# A helical minibinder against a colicin D domain-containing protein

## The target surface

The binder covers a surface where a helical face lies beside a stretch of strand and its flanking loops. The helical face mixes hydrophobic and charged side chains, while the strand offers an aromatic ring and backbone groups available for hydrogen bonding. The target is a colicin D domain-containing protein from Enterobacterales, and the sequence may be one domain of it.

Target sequence: VIFVISDTKKNRETLTKFRDAIEEHLSDKDTVEKGTYRREKGSKVYFNPNTMNVVIIKSNGEFLSGWKINPDADNGRIYLETGEL

Starting binder, 92 residues: SVSFEEEVEEIIPDARDFLREVRRAIDTVSDEILEEFIEMLTLLIRYLNYLIDQLEQQGRRGNETLIRRLQSNRNEARQLLSALRRARRRRQ

Structure prediction before any mutation:
């Protein structure tokens, strides 16, 4: 029996777009390594001040996670001031 | 016009449907499709991590149901990725 994987195209497009967004963040000239992430020793935090996004990369080079920093929230303000995530 | 939460609501059933397809096909697909499933699940888990963490940053209490649904998808994706890697090993 041959399975047709018709939904794979939509999912691949979504996942590829996300991967490309991460690569764009990491290659952006304004993105800087800033701060630390308490939950993953050896990881690096890459912050873009124009988008307010962070991307966290493990010591082995793999993407760990990311999100948009909210400067009006306590944890966002602390990160911007001290670098501690 | 579509909010982030509305985008997440659409992603959840799409991810579930994809995971169901992988589960149904894991024992019968070609080596080429097997590798594609491994690649896609790797990317999906990273995307689910992002969605979960983004929702938590916006407010866990308002997003608890969405976060739990995403975590369920992520758990299933992790299990299937492990199964796919074992299947790849058996074919070598």

All structures and changes in binding described here are computed, not measured. Each trial swaps binder residues in the template, meaning the best design so far. At the start, binder helix 1 meets target I5 and K10, while helix 2 runs from target R12 past L15 and F18 to W67.

## The edges of the interface

Trial 1 swaps Q to M at position 57, and by the model's reckoning the variant is a weaker binder than the template. Both side chains rest against target W67, but methionine cannot reproduce the amide's hydrogen bond to target N75. Binder Q54 also loses its bond to the backbone of target K68, so weakened polar anchoring is a plausible cause.

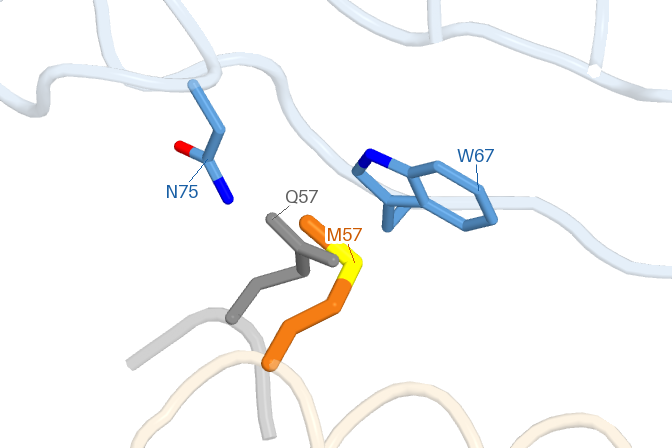
Q to M at position 57 beside target W67 and N75, with the old side chain gray, the new one orange and target residues blue. Here and below, any dashes link polar atoms that lie close in one sampled model; the text follows the consensus of the predictions, so the two can differ.

In trial 2, the binder is altered by D to N at position 14, F to M at 18, L to Y at 44 and Q to A at 57. Its predicted grip is loosened. Binder M18 gains packing against target N11, but the salt bridges to target K10 and R12 disappear, as does the hydrogen bond to N75. These losses may outweigh the gain, though no single swap can be blamed.

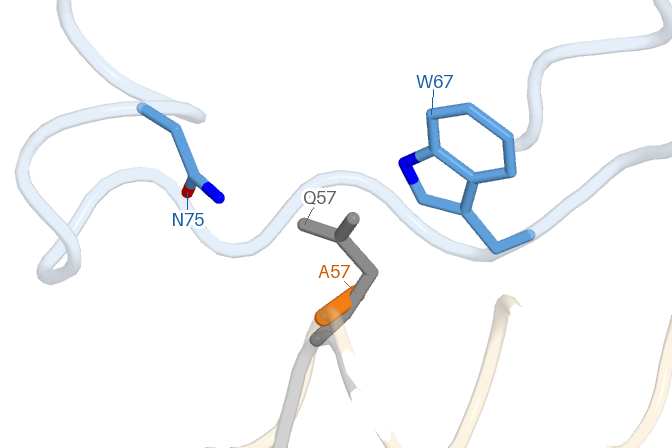
Q to A at position 57, with target W67 and N75.

Trial 3 combines R to Q at position 24, A to L at 25, E to T at 36 and D to E at 53. This form is predicted to grip far less tightly, and cannot be placed reliably on the target. Positions 24 and 25 have no lasting contacts in the template. Binder E36 pairs with target R12 and D53 bonds to target S65, making those swaps the more obvious suspects.

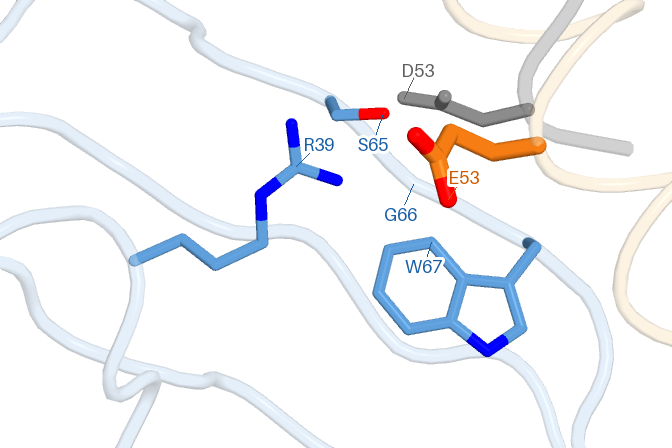
D to E at position 53, with target R39, S65, G66 and W67.

Trial 4 swaps F to W at position 37, giving a binder modelled as about equal to the template. The old ring grazes target I5 and the new one grazes V4, so the extra bulk apparently finds little to hold.

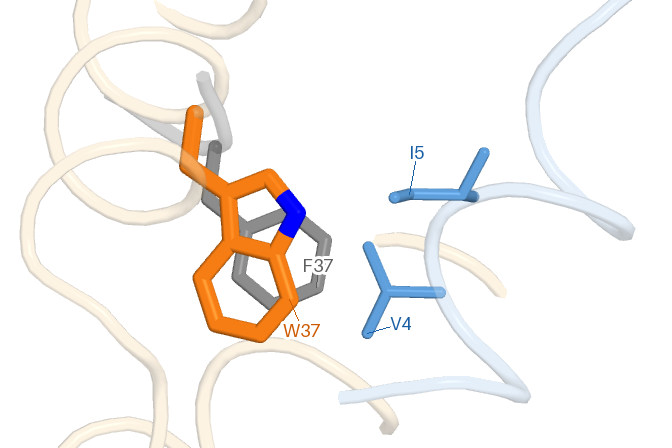
F to W at position 37, with target V4 and I5.

Trial 5 introduces N to T at position 49, D to S at 53 and Q to N at 54. The computed grip stays about as it was. Binder S53 preserves the hydrogen bond to target S65, suggesting that a charge is unnecessary there. T49 packs against that same serine, and N54 bonds to the target backbone at G66 as well as K68. Binder D17 lies near the like-charged target D7, which may offset these gains. The template is unchanged.

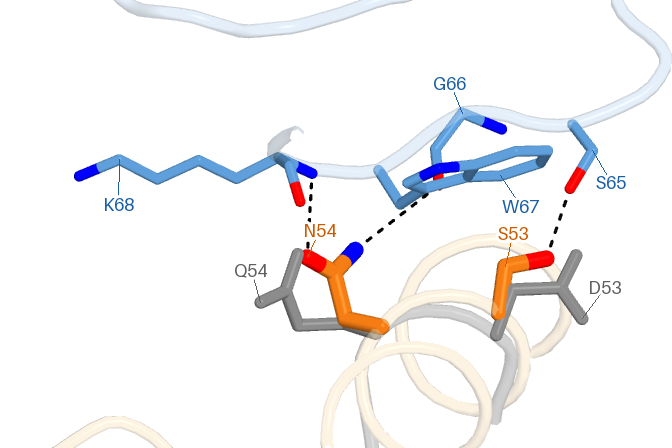
D to S at position 53 and Q to N at 54, with target S65, G66, W67 and K68.

## The patch around target F18

With F to Y at position 18, I to L at 33, Y to W at 47 and Y to E at 50, the trial 6 form is expected to grip far less tightly. Its placement is uncertain. In the template, binder Y47 covers target T14, L15 and F18, and Y50 also meets target F18. Enlarging one ring and replacing the other with a charge could disrupt this hydrophobic center.

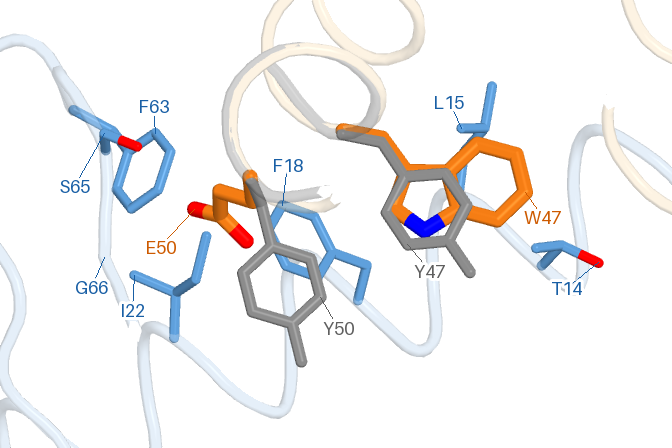
Y to W at position 47 and Y to E at 50, overlaid on the template's pose, with target T14, L15, F18, I22, F63, S65 and G66.

Trial 7 makes the swaps E to Y at position 39, M to S at 40, Y to D at 50 and Q to M at 54. The model judges it a far weaker binder and finds no dependable arrangement. Serine is probably too short to replace the packing of binder M40 on target T8, N11 and R12. An acid again replaces the ring beside target F18, and methionine lacks the amide that bonds to target K68.

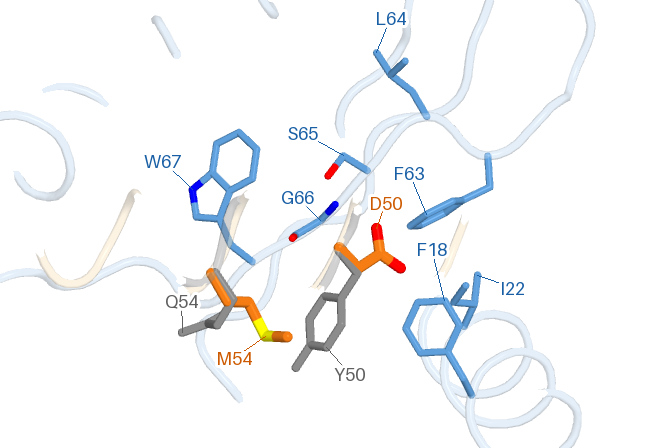
Y to D at position 50 and Q to M at 54, overlaid on the template's pose, with target F18, I22, F63, L64, S65, G66 and W67.

Trial 8 changes E to Y at position 21, L to I at 44 and Y to W at 47. The predicted grip is greatly loosened, with no well-defined pose. Binder positions 44 and 47 both meet target L15 in the template, so shape may matter here as much as hydrophobicity. The replacement of binder E21, which bonds to the backbone of target I5, could also contribute.

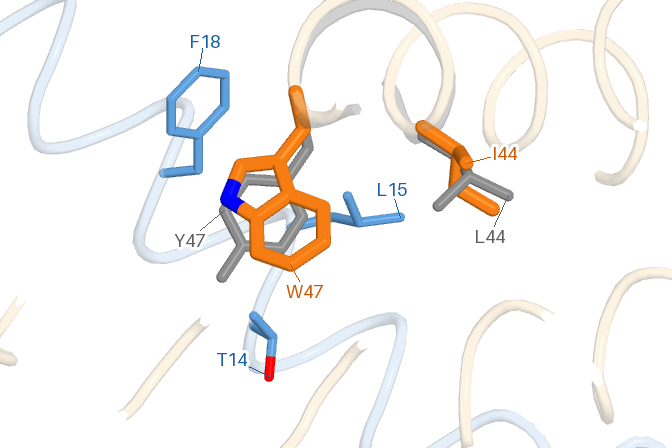
Y to W at position 47 and L to I at 44, with target T14, L15 and F18.

Trial 9 swaps R to D at position 46, and this form is predicted to grip far more tightly. Either side chain lies against target F63, and binder Y50 now also reaches target G66. So small a change in contacts does not explain the size of the effect, although arginine's length or charge may be unwelcome here. The variant becomes the template.

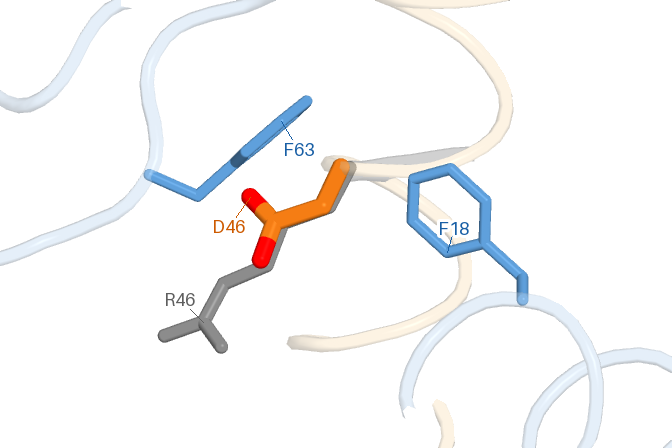
R to D at position 46, with target F18 and F63.

Trial 10 combines Y to S at position 47, Q to E at 54 and Q to L at 57. By the model's reckoning it is a far weaker binder, with no trustworthy pose. It removes both the ring covering target T14, L15 and F18 and the amides that bond to target K68 and N75. Either loss could matter.

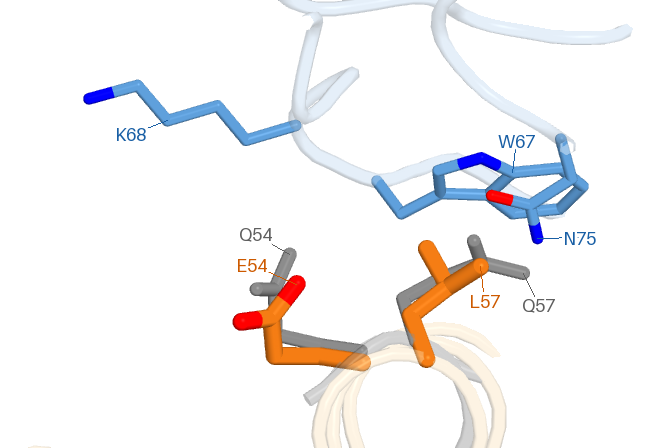
Q to E at position 54 and Q to L at 57, overlaid on the template's pose, with target W67, K68 and N75.

## Binder helix 1 and the target's strand side

In trial 11, the binder is altered by V to A at position 8, and its computed grip is greatly loosened. Neither residue has a steady target contact. Yet binder D14 loses its salt bridge to target K10, N49 its backbone bond to target S65, and D53 its packing on target W67, while Q54 gains a bond to target G66. Valine may support the binder's own fold and so position distant contacts.

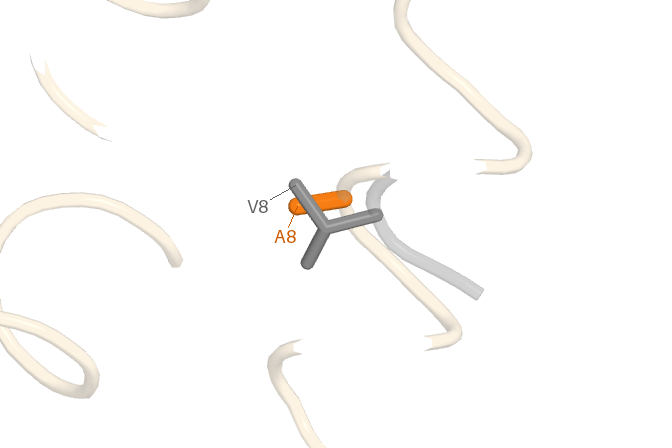
V to A at position 8, with the old binder overlaid on the new pose and no target residue near enough to draw.

With D to W at position 46, Q to N at 57 and Q to E at 58, the trial 12 form is expected to grip more tightly. Binder W46 keeps the contact with target F63 and adds packing and a hydrogen bond to E62, as suits a broad ring bearing a donor. N57 retains the contacts with target W67 and N75. E58 makes a backbone hydrogen bond with target N70, and N49 bonds to the backbone of target L64. Their shares cannot be separated, and all the swaps enter the template.

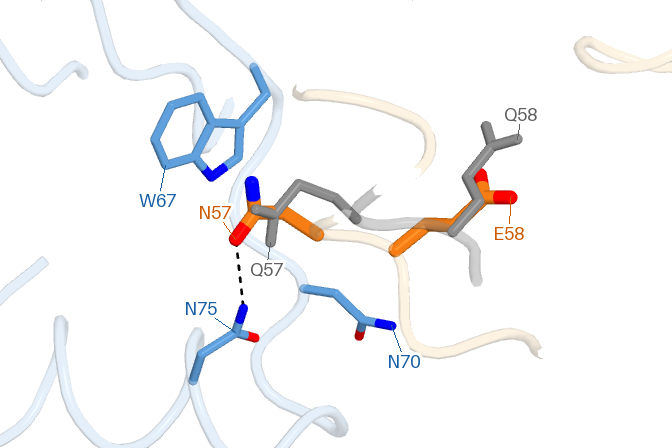
Q to N at position 57 and Q to E at 58, with target W67, N70 and N75.

Trial 13 swaps F to L at position 18, E to I at 21, Y to W at 50 and Q to S at 54, giving a stronger binder in the model. Where binder Y50 packs only on target F18, W50 also reaches I22, N53, F63, G66 and W67, bridging helix and strand. Binder L18 settles against target T8 and N11, and I21 against D7 and T8. Together, this packing seems to outweigh the lost hydrogen bond to target K68 and the lost salt bridge from binder E39 to target R12. All four swaps are carried forward.

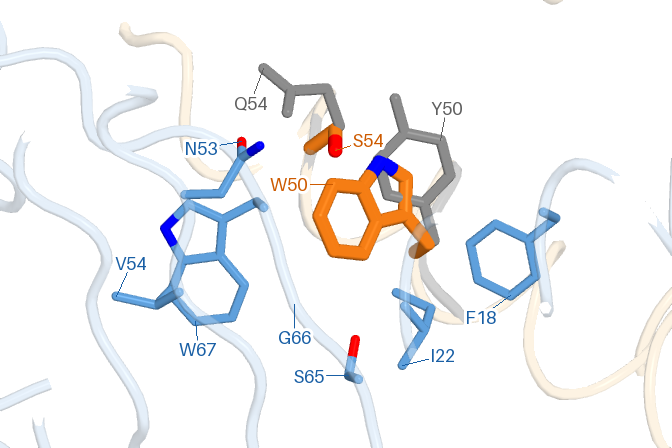
Y to W at position 50 and Q to S at 54, with target F18, I22, N53, V54, S65, G66 and W67.

## Along the target's helical face and strand

Trial 14 changes M to F at position 40, and the predicted grip is loosened. Methionine lies along target T8, N11 and R12, whereas phenylalanine meets N11 and L15. Binder I21 and L44 also lose their packing, suggesting that the rigid ring displaces its neighbors.

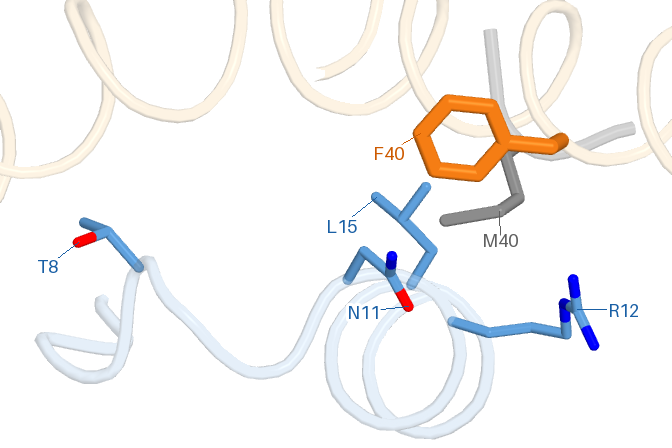
M to F at position 40, with target T8, N11, R12 and L15.

The trial 15 form, with M to L at position 40, L to M at 44 and W to Y at 46, is computed to grip about as tightly as the template. Binder L40 packs only against target R12, M44 still meets target L15, and Y46 reproduces tryptophan's contacts with target E62 and F63. Similar chemistry appears sufficient here, but the template is retained.

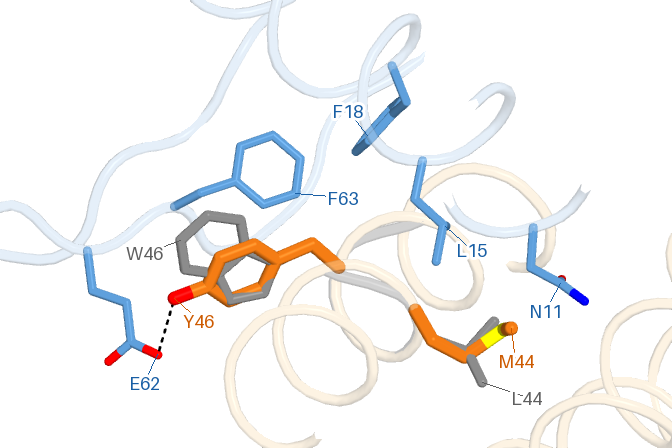
W to Y at position 46 and L to M at 44, with target N11, L15, F18, E62 and F63.

Trial 16 combines D to N at position 14, W to V at 46, W to L at 50 and N to Y at 57. The model rates it a far weaker binder. N14 forfeits the salt bridge to target K10, V46 the bond to target E62, and L50 keeps only target F18 and G66. Binder N49 also leaves the strand. Y57 keeps a hydrogen bond to target N75 and gains contacts with I69 and G76, apparently too little to compensate.

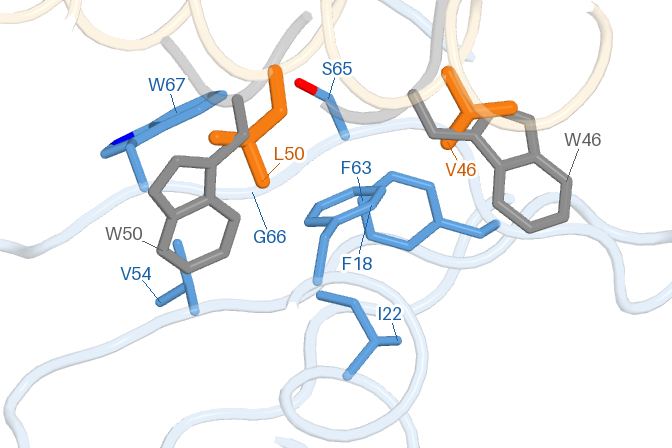
W to L at position 50 and W to V at 46, with target F18, I22, V54, F63, S65, G66 and W67.

In trial 17, the binder is altered by D to E at position 53 alone, which loosens its predicted grip. The longer acid still touches target W67, but trades the hydrogen bond to S65 for a salt bridge with R39. Read alongside the serine of trial 5, this suggests that a short polar side chain reaching target S65 matters more than charge pairing.

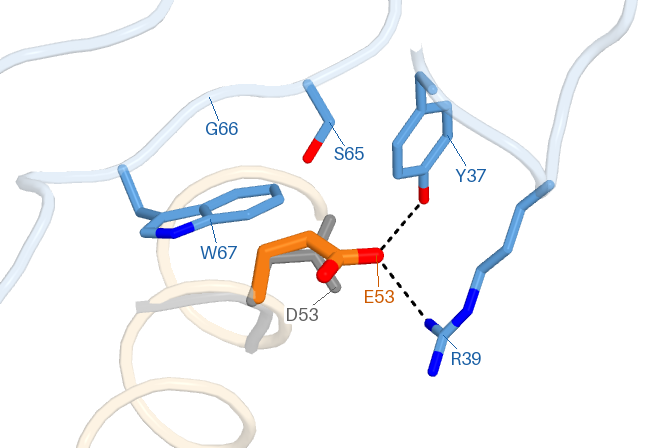
D to E at position 53, with target Y37, R39, S65, G66 and W67.

With I to T at position 33, F to M at 37, Y to D at 47 and S to F at 54, the trial 18 form is expected to grip far less tightly, and its position is unresolved. In the template, binder I33 and F37 cover target I5 and V4. Besides altering these contacts, the swaps replace the ring beside target L15 and F18 with a charge, which is probably costly.

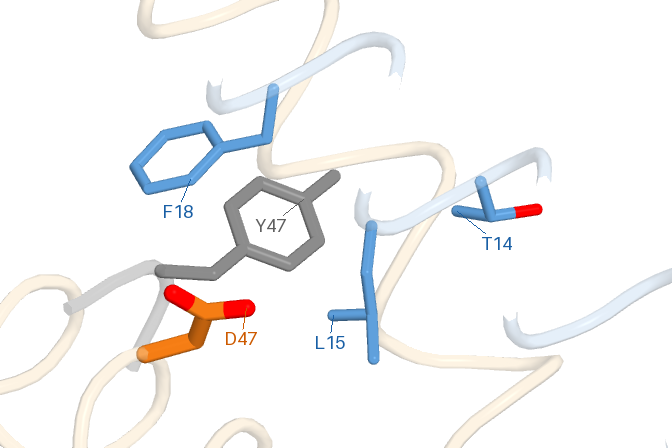
Y to D at position 47, with target T14, L15 and F18.

Trial 19 swaps A to P at position 15, giving a weaker binder by the model's reckoning. Alanine only brushes target N11, and proline makes no lasting contact. Proline lacks the backbone donor a helix needs, so distortion of helix 1 may explain why binder D14 releases target K10 and L18 leaves target T8.

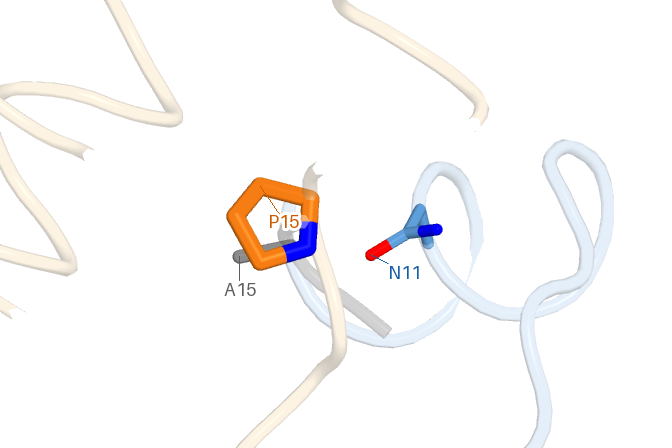
A to P at position 15, with target N11.

## What the target wants from a binder

The best design is that of trial 13, with a confidently modelled interface and far stronger predicted binding than the start. It differs from the start by binder L18, I21, W46, W50, S54, N57 and E58.

Final sequence: SVSFEEEVEEIIPDARDLLRIVRRAIDTVSDEILEEFIEMLTLLIWYLNWLIDSLENEGRRGNETLIRRLQSNRNEARQLLSALRRARRRRQ

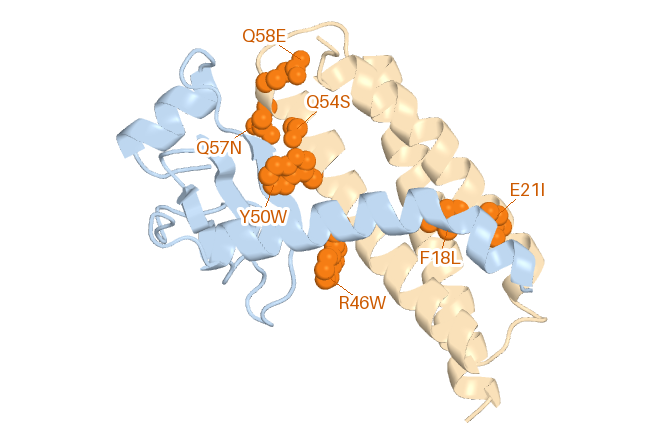
The final complex, with the target pale blue, the binder pale orange and side chains that differ from the start as orange spheres.

The predictions favor an aromatic center, with binder Y47 over target T14, L15 and F18, and W50 spanning helix and strand. Every variant replacing Y47 fares far worse, though always alongside other swaps. At position 46, a ring with a hydrogen-bond donor suits target E62 and F63. Nonpolar, nonaromatic side chains at binder 18, 21, 40, 43 and 44 cover the target's helical face.

At the edges, the predictions favor acids at binder 14 and 36 facing target K10 and R12, a short polar residue at 53 for target S65, and an amide at 57 for target N75. They disfavor arginine at 46, phenylalanine at 40, glutamate at 53 and, less certainly, acids at 47 or 50. They also argue against alanine at 8 and proline at 15, where swaps with little direct target contact appear to unsettle the binder itself.